A loop tyrosine, with a second tyrosine next to it, marks this site on an FHA domain-containing protein from Vulcanisaeta. The site also offers prolines, a phenylalanine, a glutamate and an arginine.

Target sequence: MGTSEETRRIDIPTTETMRRSINKLELIFIESPRDVMKDFKVMFDLSIIKEITLGRSPENVVVIPDPTVSRKHAVITVINNEELLLKDLNSTNGTYVLDGGSFKKISEYRFSDDIVVRLGYYTVVKLSIIGEGQ

The starting binder is an antibody Fv: VH: QVQLQESGPGLVKPSETLSLTCTVSGFTDDQQIIHWVRQAPGKGLEWLGVITTPDFTDYNTPFTSRLTISVDTSKNQFSLKLSSVTAADTAVYYCARQLEVDLLHWGQGTLVTVSS VL: EIVLTQSPDFQSVTPKEKVTITCRASQSVYGLLHWYQQKPDQSPKLLIKHASELQSGIPSRFSGSGSGTDFTLTINSLEAEDAATYYCQQYKSTKSTFGQGTKLEIK

This is the structural model for those sequences.
Amino acid sequence: MGTSEETRRIDIPTTETMRRSINKLELIFIESPRDVMKDFKVMFDLSIIKEITLGRSPENVVVIPDPTVSRKHAVITVINNEELLLKDLNSTNGTYVLDGGSFKKISEYRFSDDIVVRLGYYTVVKLSIIGEGQ
Amino acid sequence: QVQLQESGPGLVKPSETLSLTCTVSGFTDDQQIIHWVRQAPGKGLEWLGVITTPDFTDYNTPFTSRLTISVDTSKNQFSLKLSSVTAADTAVYYCARQLEVDLLHWGQGTLVTVSS
Amino acid sequence: EIVLTQSPDFQSVTPKEKVTITCRASQSVYGLLHWYQQKPDQSPKLLIKHASELQSGIPSRFSGSGSGTDFTLTINSLEAEDAATYYCQQYKSTKSTFGQGTKLEIK
């Protein structure tokens, strides 16, 4: 999936316009059973992609090389200009969000700030929300 | 109830290979995650490695050239081989089963002495 | 490599005292840290999981706290049966590591 930067419409921003919207999502592998994946970054343009699947299967948008991650493990969807939804797809080993210093198992999780997510037992990713001008 | 039992020779000569097995019973899940941990006499716990069935392994860095962890999934039997042993490898060796992220189920441990 | 350093290495304690054991990680492990108790000639026993969650069957006098790099195990009103060696363990990485241990003895 390509970026839309080349085709982006140029508007003179107002203060109200600049206060709106998440623009991009950055995913960074913090931990992985495959050392080569650590610190690997993927950037998503949320004006183009509204659904980001995560799992071990090569059909996922984010392919996770971890034997404890389900083939179709989780999905991130854009809810609105301010929020994303992380949803576990009935994975075998669960999806967890770091909250209050510990990982909490979730079925669905709305977020508008950066979060740290564990998929299965080993893979940890940081999801960073990036607004306009970043 | 899940039980783990280590077994092995008890005594190994220097420069030879230490071989241990861990048999896991009372458990029906297809995926198993088994860790090996050792403890030299009077010393602390030292993590050696992990296997996630069927074939994912990871090892503590100092042991990567000498240590092999494997599984026979048909028997729920996990094996550890440590080559070129010295007296420093004398320890109680434990296998432990990971449930979610916890090392909840531990074997009783088996002492291996490396001596001529 | 994530190194866990416990303090103290050894402590002689009187029953009913409050005991505090610390574990410091060489890098952030978030809350991905467990505490184990090990009595002589026994296997380690899970005590506190996820830095602060008491394992089922463990007395409420045990508690854990901390996140990031600094963690604490607390025993409120120590009992004689609590004489043991205590280990922290991080599970942030598949290459798990343990602290060097803290031995508690009863005076």

Structures and outcomes here all come from computation, with no affinity measured. Numbering is sequential along each chain rather than following an antibody scheme, and binder residues are labelled VH or VL. Each step mutates the baseline, the best design so far.

## Step 1: VL 30

VL Tyr30Thr is disfavored by the calculation, and the baseline stays. In CDR-L1, the tyrosine rests against target Leu98, whereas the threonine variant cannot be placed reliably. A short side chain probably fails to reach this hydrophobic patch.

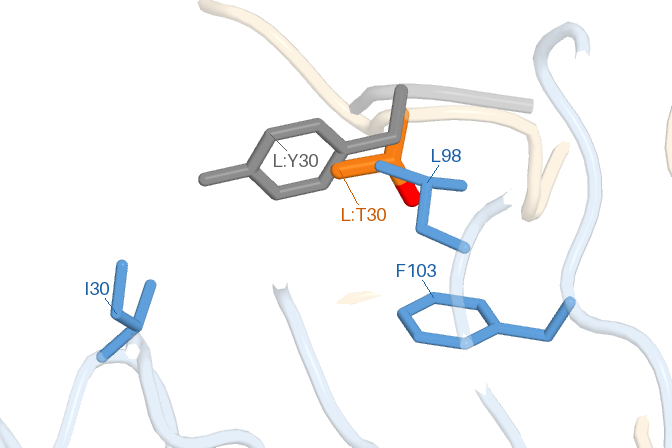
VL Tyr30Thr laid onto the baseline pose, with the old side chain gray, the new one orange, and target Ile30, Leu98 and Phe103 blue. Only one of the repeated predictions is pictured each time, with dashes for its possible hydrogen bonds; the text goes by what most predictions agree on, which may be fewer bonds.

## Step 2: VH 99 and VL 91

With VH Leu99Glu and VL Tyr91Gly, the modelled interaction gets much stronger, and both enter the baseline. In CDR-H3, the leucine has no consistent target contact, while the glutamate hydrogen-bonds through its backbone to target Tyr121. In CDR-L3, the tyrosine grazes target Arg118 and the glycine grazes target Tyr122. VH Glu100 also gains a salt bridge to target Arg118. Removing the ring may make room for that pairing, but neither mutation is tested alone.

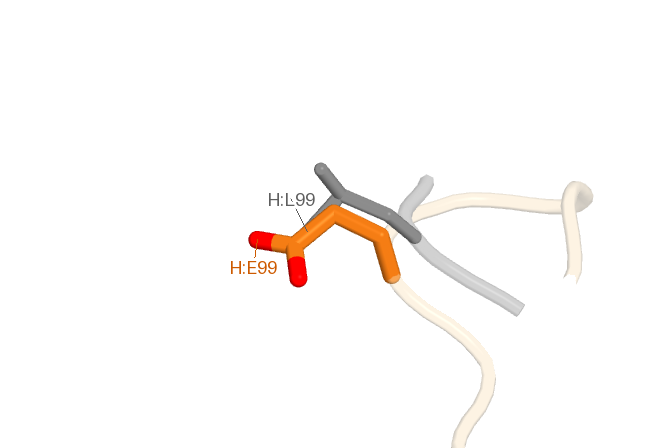
VH Leu99Glu, with no target residue near enough to draw.

## Step 3: VL 91 and 92

VL Gly91Arg with VL Lys92Asn is less likely to bind, by the model, and is dropped. The arginine, like the glycine, only brushes target Tyr122. The asparagine stays against target Glu31, but a hydrogen bond replaces the lysine's salt bridge. The lost charge pairing, the added bulk at VL 91, or both could be responsible.

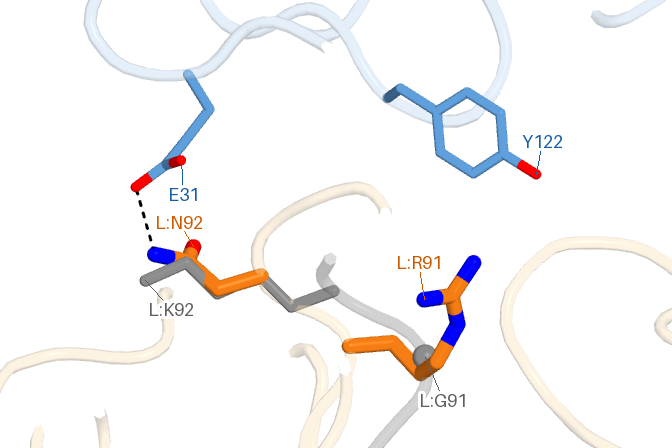
VL Gly91Arg and Lys92Asn with target Glu31 and Tyr122.

## Step 4: VL 93

VL Ser93Ile is predicted to be severely damaging, so serine remains. Both side chains make only marginal contact with target Tyr122 from CDR-L3, and the contacts do not explain so large an effect.

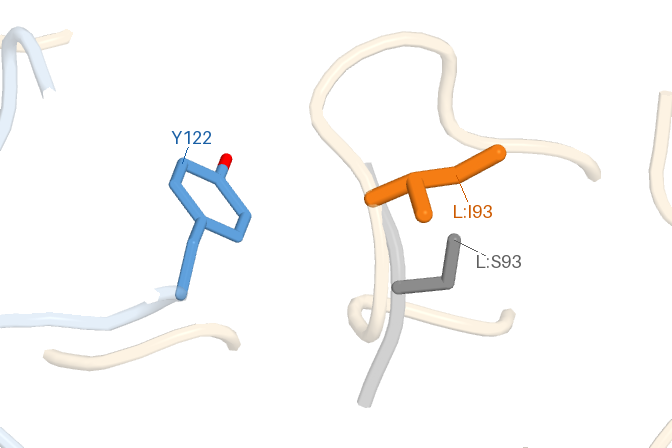
VL Ser93Ile beside target Tyr122.

## Step 5: VH 56 and VL 94

The calculation strongly disfavors VH Phe56Arg with VL Thr94Leu, and neither is kept. In the baseline, the CDR-H2 phenylalanine lies against target Pro33 and Pro67, and the CDR-L3 threonine against target Pro33 and Tyr122. The variant has no dependable pose. Aromatic faces suit proline rings, so arginine may be a poor substitute, though the larger leucine could also crowd the area.

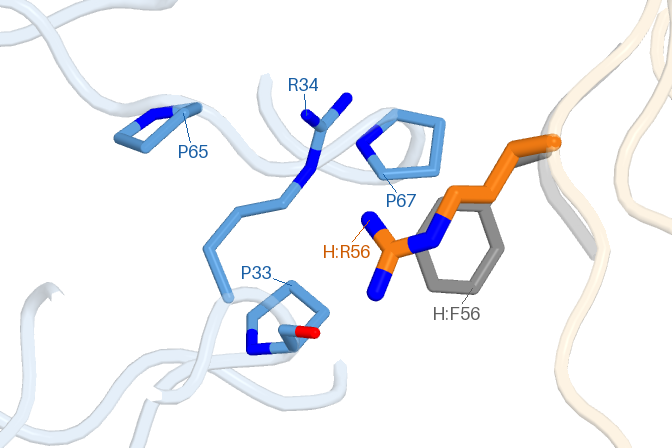
VH Phe56Arg overlaid on the baseline pose, with target Pro33, Arg34, Pro65 and Pro67.

## Step 6: VL 94

VL Thr94Ser is predicted to be tolerated, with no clear gain, so the baseline holds. Serine retains contact with target Tyr122 but lets go of target Pro33, and the backbone bond from VH Glu99 to target Tyr121 disappears. Neither that bond nor the threonine's methyl group seems essential here.

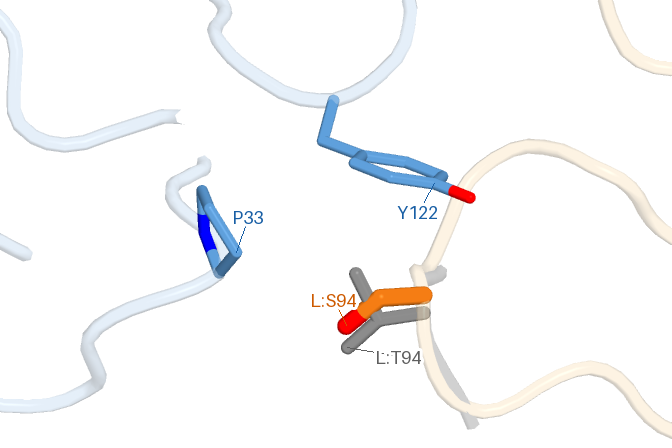
VL Thr94Ser with target Pro33 and Tyr122.

## Step 7: VH 99 and 100

Combining VH Glu99Asn and VH Glu100Trp makes the modelled interaction much weaker, and both glutamates stay. In the baseline, VH Glu99 bonds through its backbone to target Tyr121, while VH Glu100 leans on that tyrosine and pairs with target Arg118. The variant's placement is uncertain. Removing acidic groups near the arginine is a plausible cost, but the mutations cannot be separated.

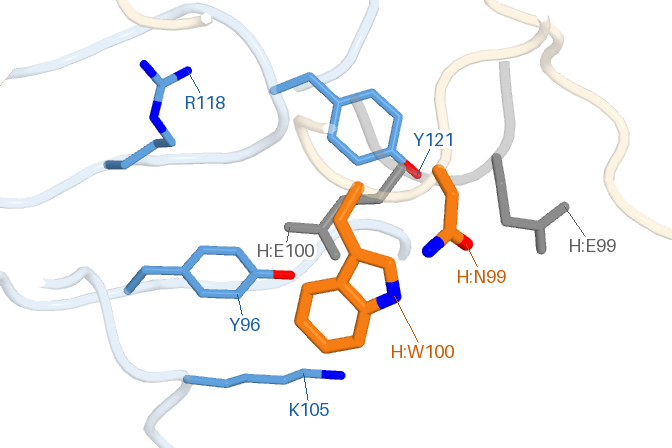
VH Glu99Asn and Glu100Trp with target Tyr96, Lys105, Arg118 and Tyr121.

## Step 8: VH 100

VH Glu100Tyr alone leaves the design far less likely to bind, by the model, and is set aside. No trustworthy pose emerges to compare with the glutamate's contacts on target Arg118 and Tyr121. A neutral ring cannot form the salt bridge, which suggests that charge, size or both matter here.

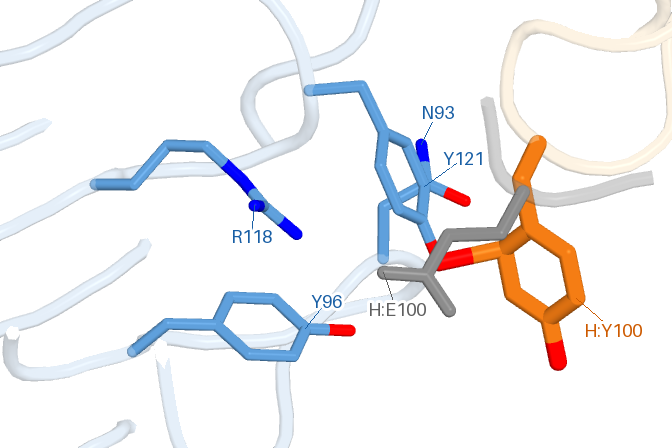
VH Glu100Tyr with target Asn93, Tyr96, Arg118 and Tyr121.

## Step 9: VH 98

VH Gln98Tyr is heavily disfavored by the calculation, leaving the baseline unchanged. This CDR-H3 glutamine hydrogen-bonds to target Tyr122, and the variant has no convincing position on the target. A rigid ring probably cannot reproduce the flexible amide's bonding geometry.

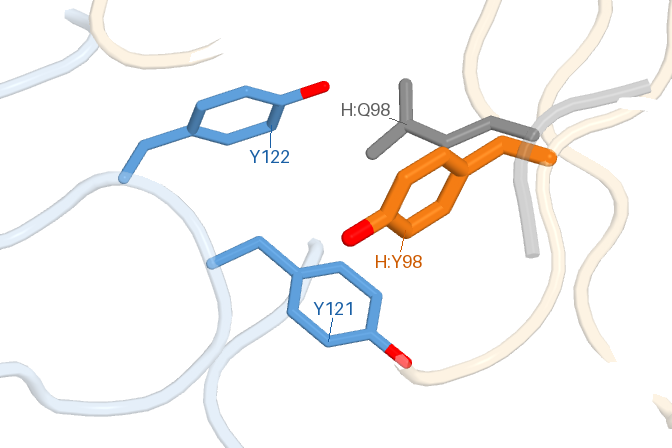
VH Gln98Tyr superimposed on the baseline pose, with target Tyr121 and Tyr122.

## Step 10: VH 56 and 98

Together, VH Phe56Asn and VH Gln98Val are predicted to be very damaging and are discarded. The first removes the ring covering target Pro33 and Pro67, and the second removes the amide bonded to target Tyr122. The new contacts cannot be assigned with confidence, and either loss might account for the result.

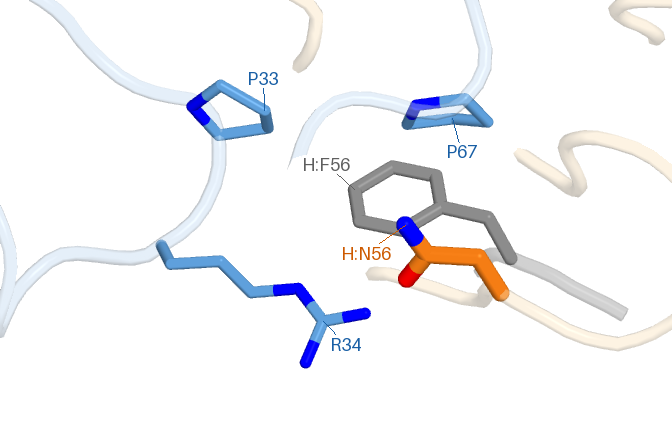
VH Phe56Asn laid onto the baseline pose, with target Pro33, Arg34 and Pro67.

## Step 11: VL 31

VL Gly31Asp is predicted to be highly advantageous and joins the baseline. Before the mutation, this CDR-L1 glycine only skims target Gly101. The aspartate forms a backbone-to-backbone hydrogen bond with that residue, sits against target Ser102 and hydrogen-bonds to the backbone of target Phe103. Anchoring this stretch apparently outweighs losing the backbone bond from VH Glu99 to target Tyr121.

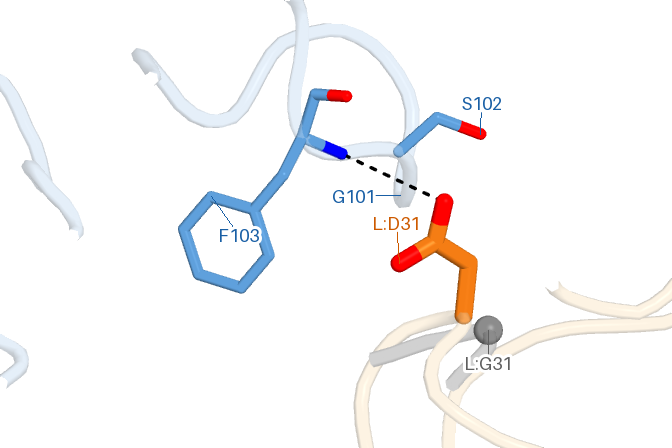
VL Gly31Asp with target Gly101, Ser102 and Phe103.

## Step 12: VH 100

With VH Glu100Trp on its own, the modelled interaction gets weaker, and glutamate is retained. Tryptophan hydrogen-bonds to target Tyr96 and presses against target Tyr96, Arg118 and Tyr121, and the VH Glu99 backbone bond returns. However, the salt bridge to target Arg118 goes. So do the hydrogen bonds from VH Gln31 to target Asn93 and from VH Gln98 to target Tyr122, along with the contact between VH Val101 and target Tyr121. The large ring seems to gain its contacts at its neighbors' expense.

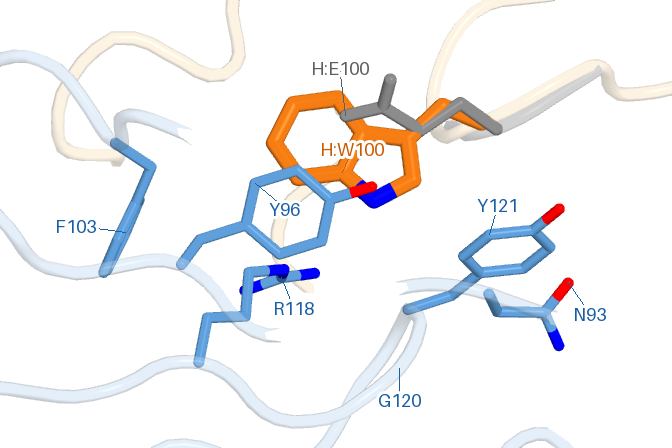
VH Glu100Trp among target Asn93, Tyr96, Phe103, Arg118, Gly120 and Tyr121.

## Step 13: VL 31

VL Asp31Glu is about neutral in the calculation, so aspartate stays. Glutamate preserves the contact with target Ser102 and the bond to the target Phe103 backbone. The backbone bond to target Gly101 lapses, as does the contact that framework residue VL Ser67 makes there. Either length of acidic side chain appears to fit.

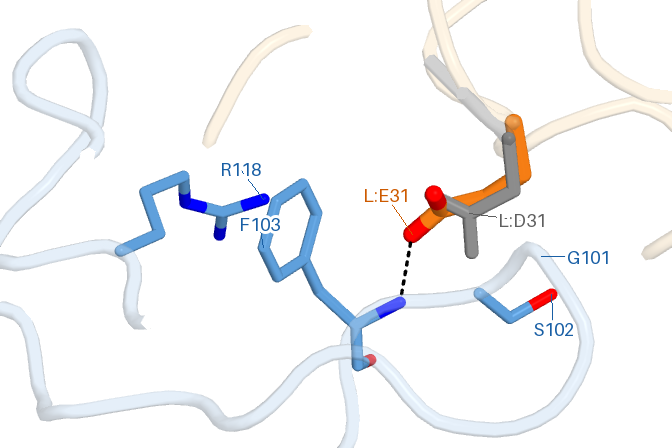
VL Asp31Glu with target Gly101, Ser102, Phe103 and Arg118.

## Step 14: VH 101

The calculation favors VH Val101Thr, which is carried forward. Both similarly shaped CDR-H3 side chains lie against target Tyr121. VH Glu99 regains its backbone bond to that tyrosine, while VL Asp31 loses its backbone bond to target Gly101. The hydroxyl may subtly reshape the loop, but this exchange does not clearly explain the gain.

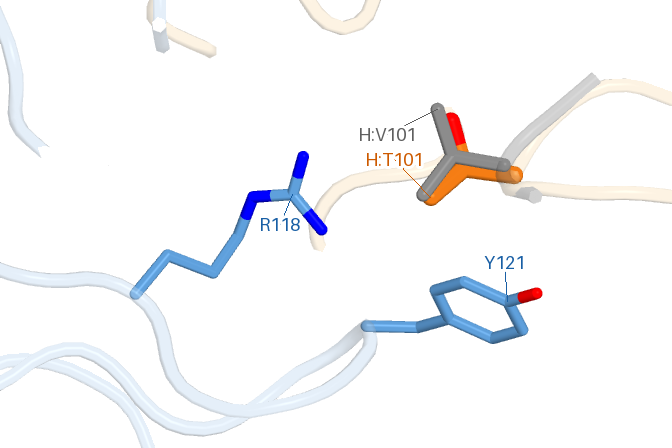
VH Val101Thr with target Arg118 and Tyr121.

## The resulting design

The best design combines VH Leu99Glu, VH Val101Thr, VL Gly31Asp and VL Tyr91Gly. By the model, it is far more likely to bind than the start, and its interface is predicted with confidence.

Final sequence: VH: QVQLQESGPGLVKPSETLSLTCTVSGFTDDQQIIHWVRQAPGKGLEWLGVITTPDFTDYNTPFTSRLTISVDTSKNQFSLKLSSVTAADTAVYYCARQEETDLLHWGQGTLVTVSS VL: EIVLTQSPDFQSVTPKEKVTITCRASQSVYDLLHWYQQKPDQSPKLLIKHASELQSGIPSRFSGSGSGTDFTLTINSLEAEDAATYYCQQGKSTKSTFGQGTKLEIK

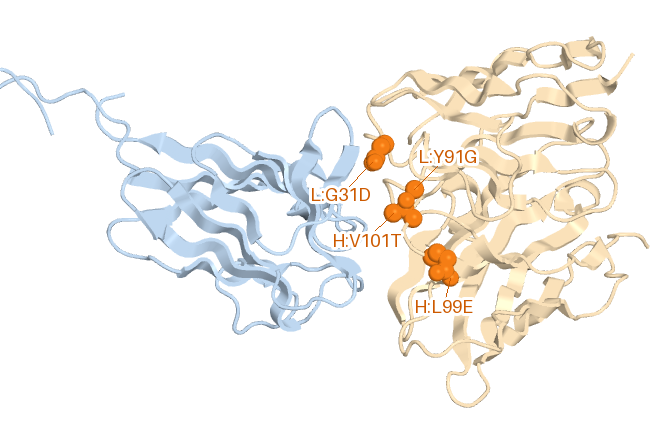
The final complex, with the target pale blue, the binder pale orange and side chains that differ from the start as orange spheres.

## What the target wants

The predictions favor moderately sized polar residues in CDR-H3: VH Gln98 bonding to target Tyr122, and VH Glu100 and Thr101 against target Tyr121. Glutamate at VH 100 outranks both aromatics tried, although its salt bridge is not evident in the final model. VH Glu99 and VL Gly91 are supported only as a pair.

In CDR-L1, they favor an acidic residue at VL 31 to meet the target Phe103 backbone, and the ring of VL Tyr30, which ends up against target Glu31, Leu98 and Phe103. A positive VL Lys92 opposite target Glu31 and an aromatic VH Phe56 over the target prolines also look worth keeping, though that evidence comes from paired mutations. VL 94 accepts threonine or serine.

The calculations argue against aromatic rings at VH 98 or VH 100, isoleucine at VL 93, and shortening VL Tyr30 to threonine.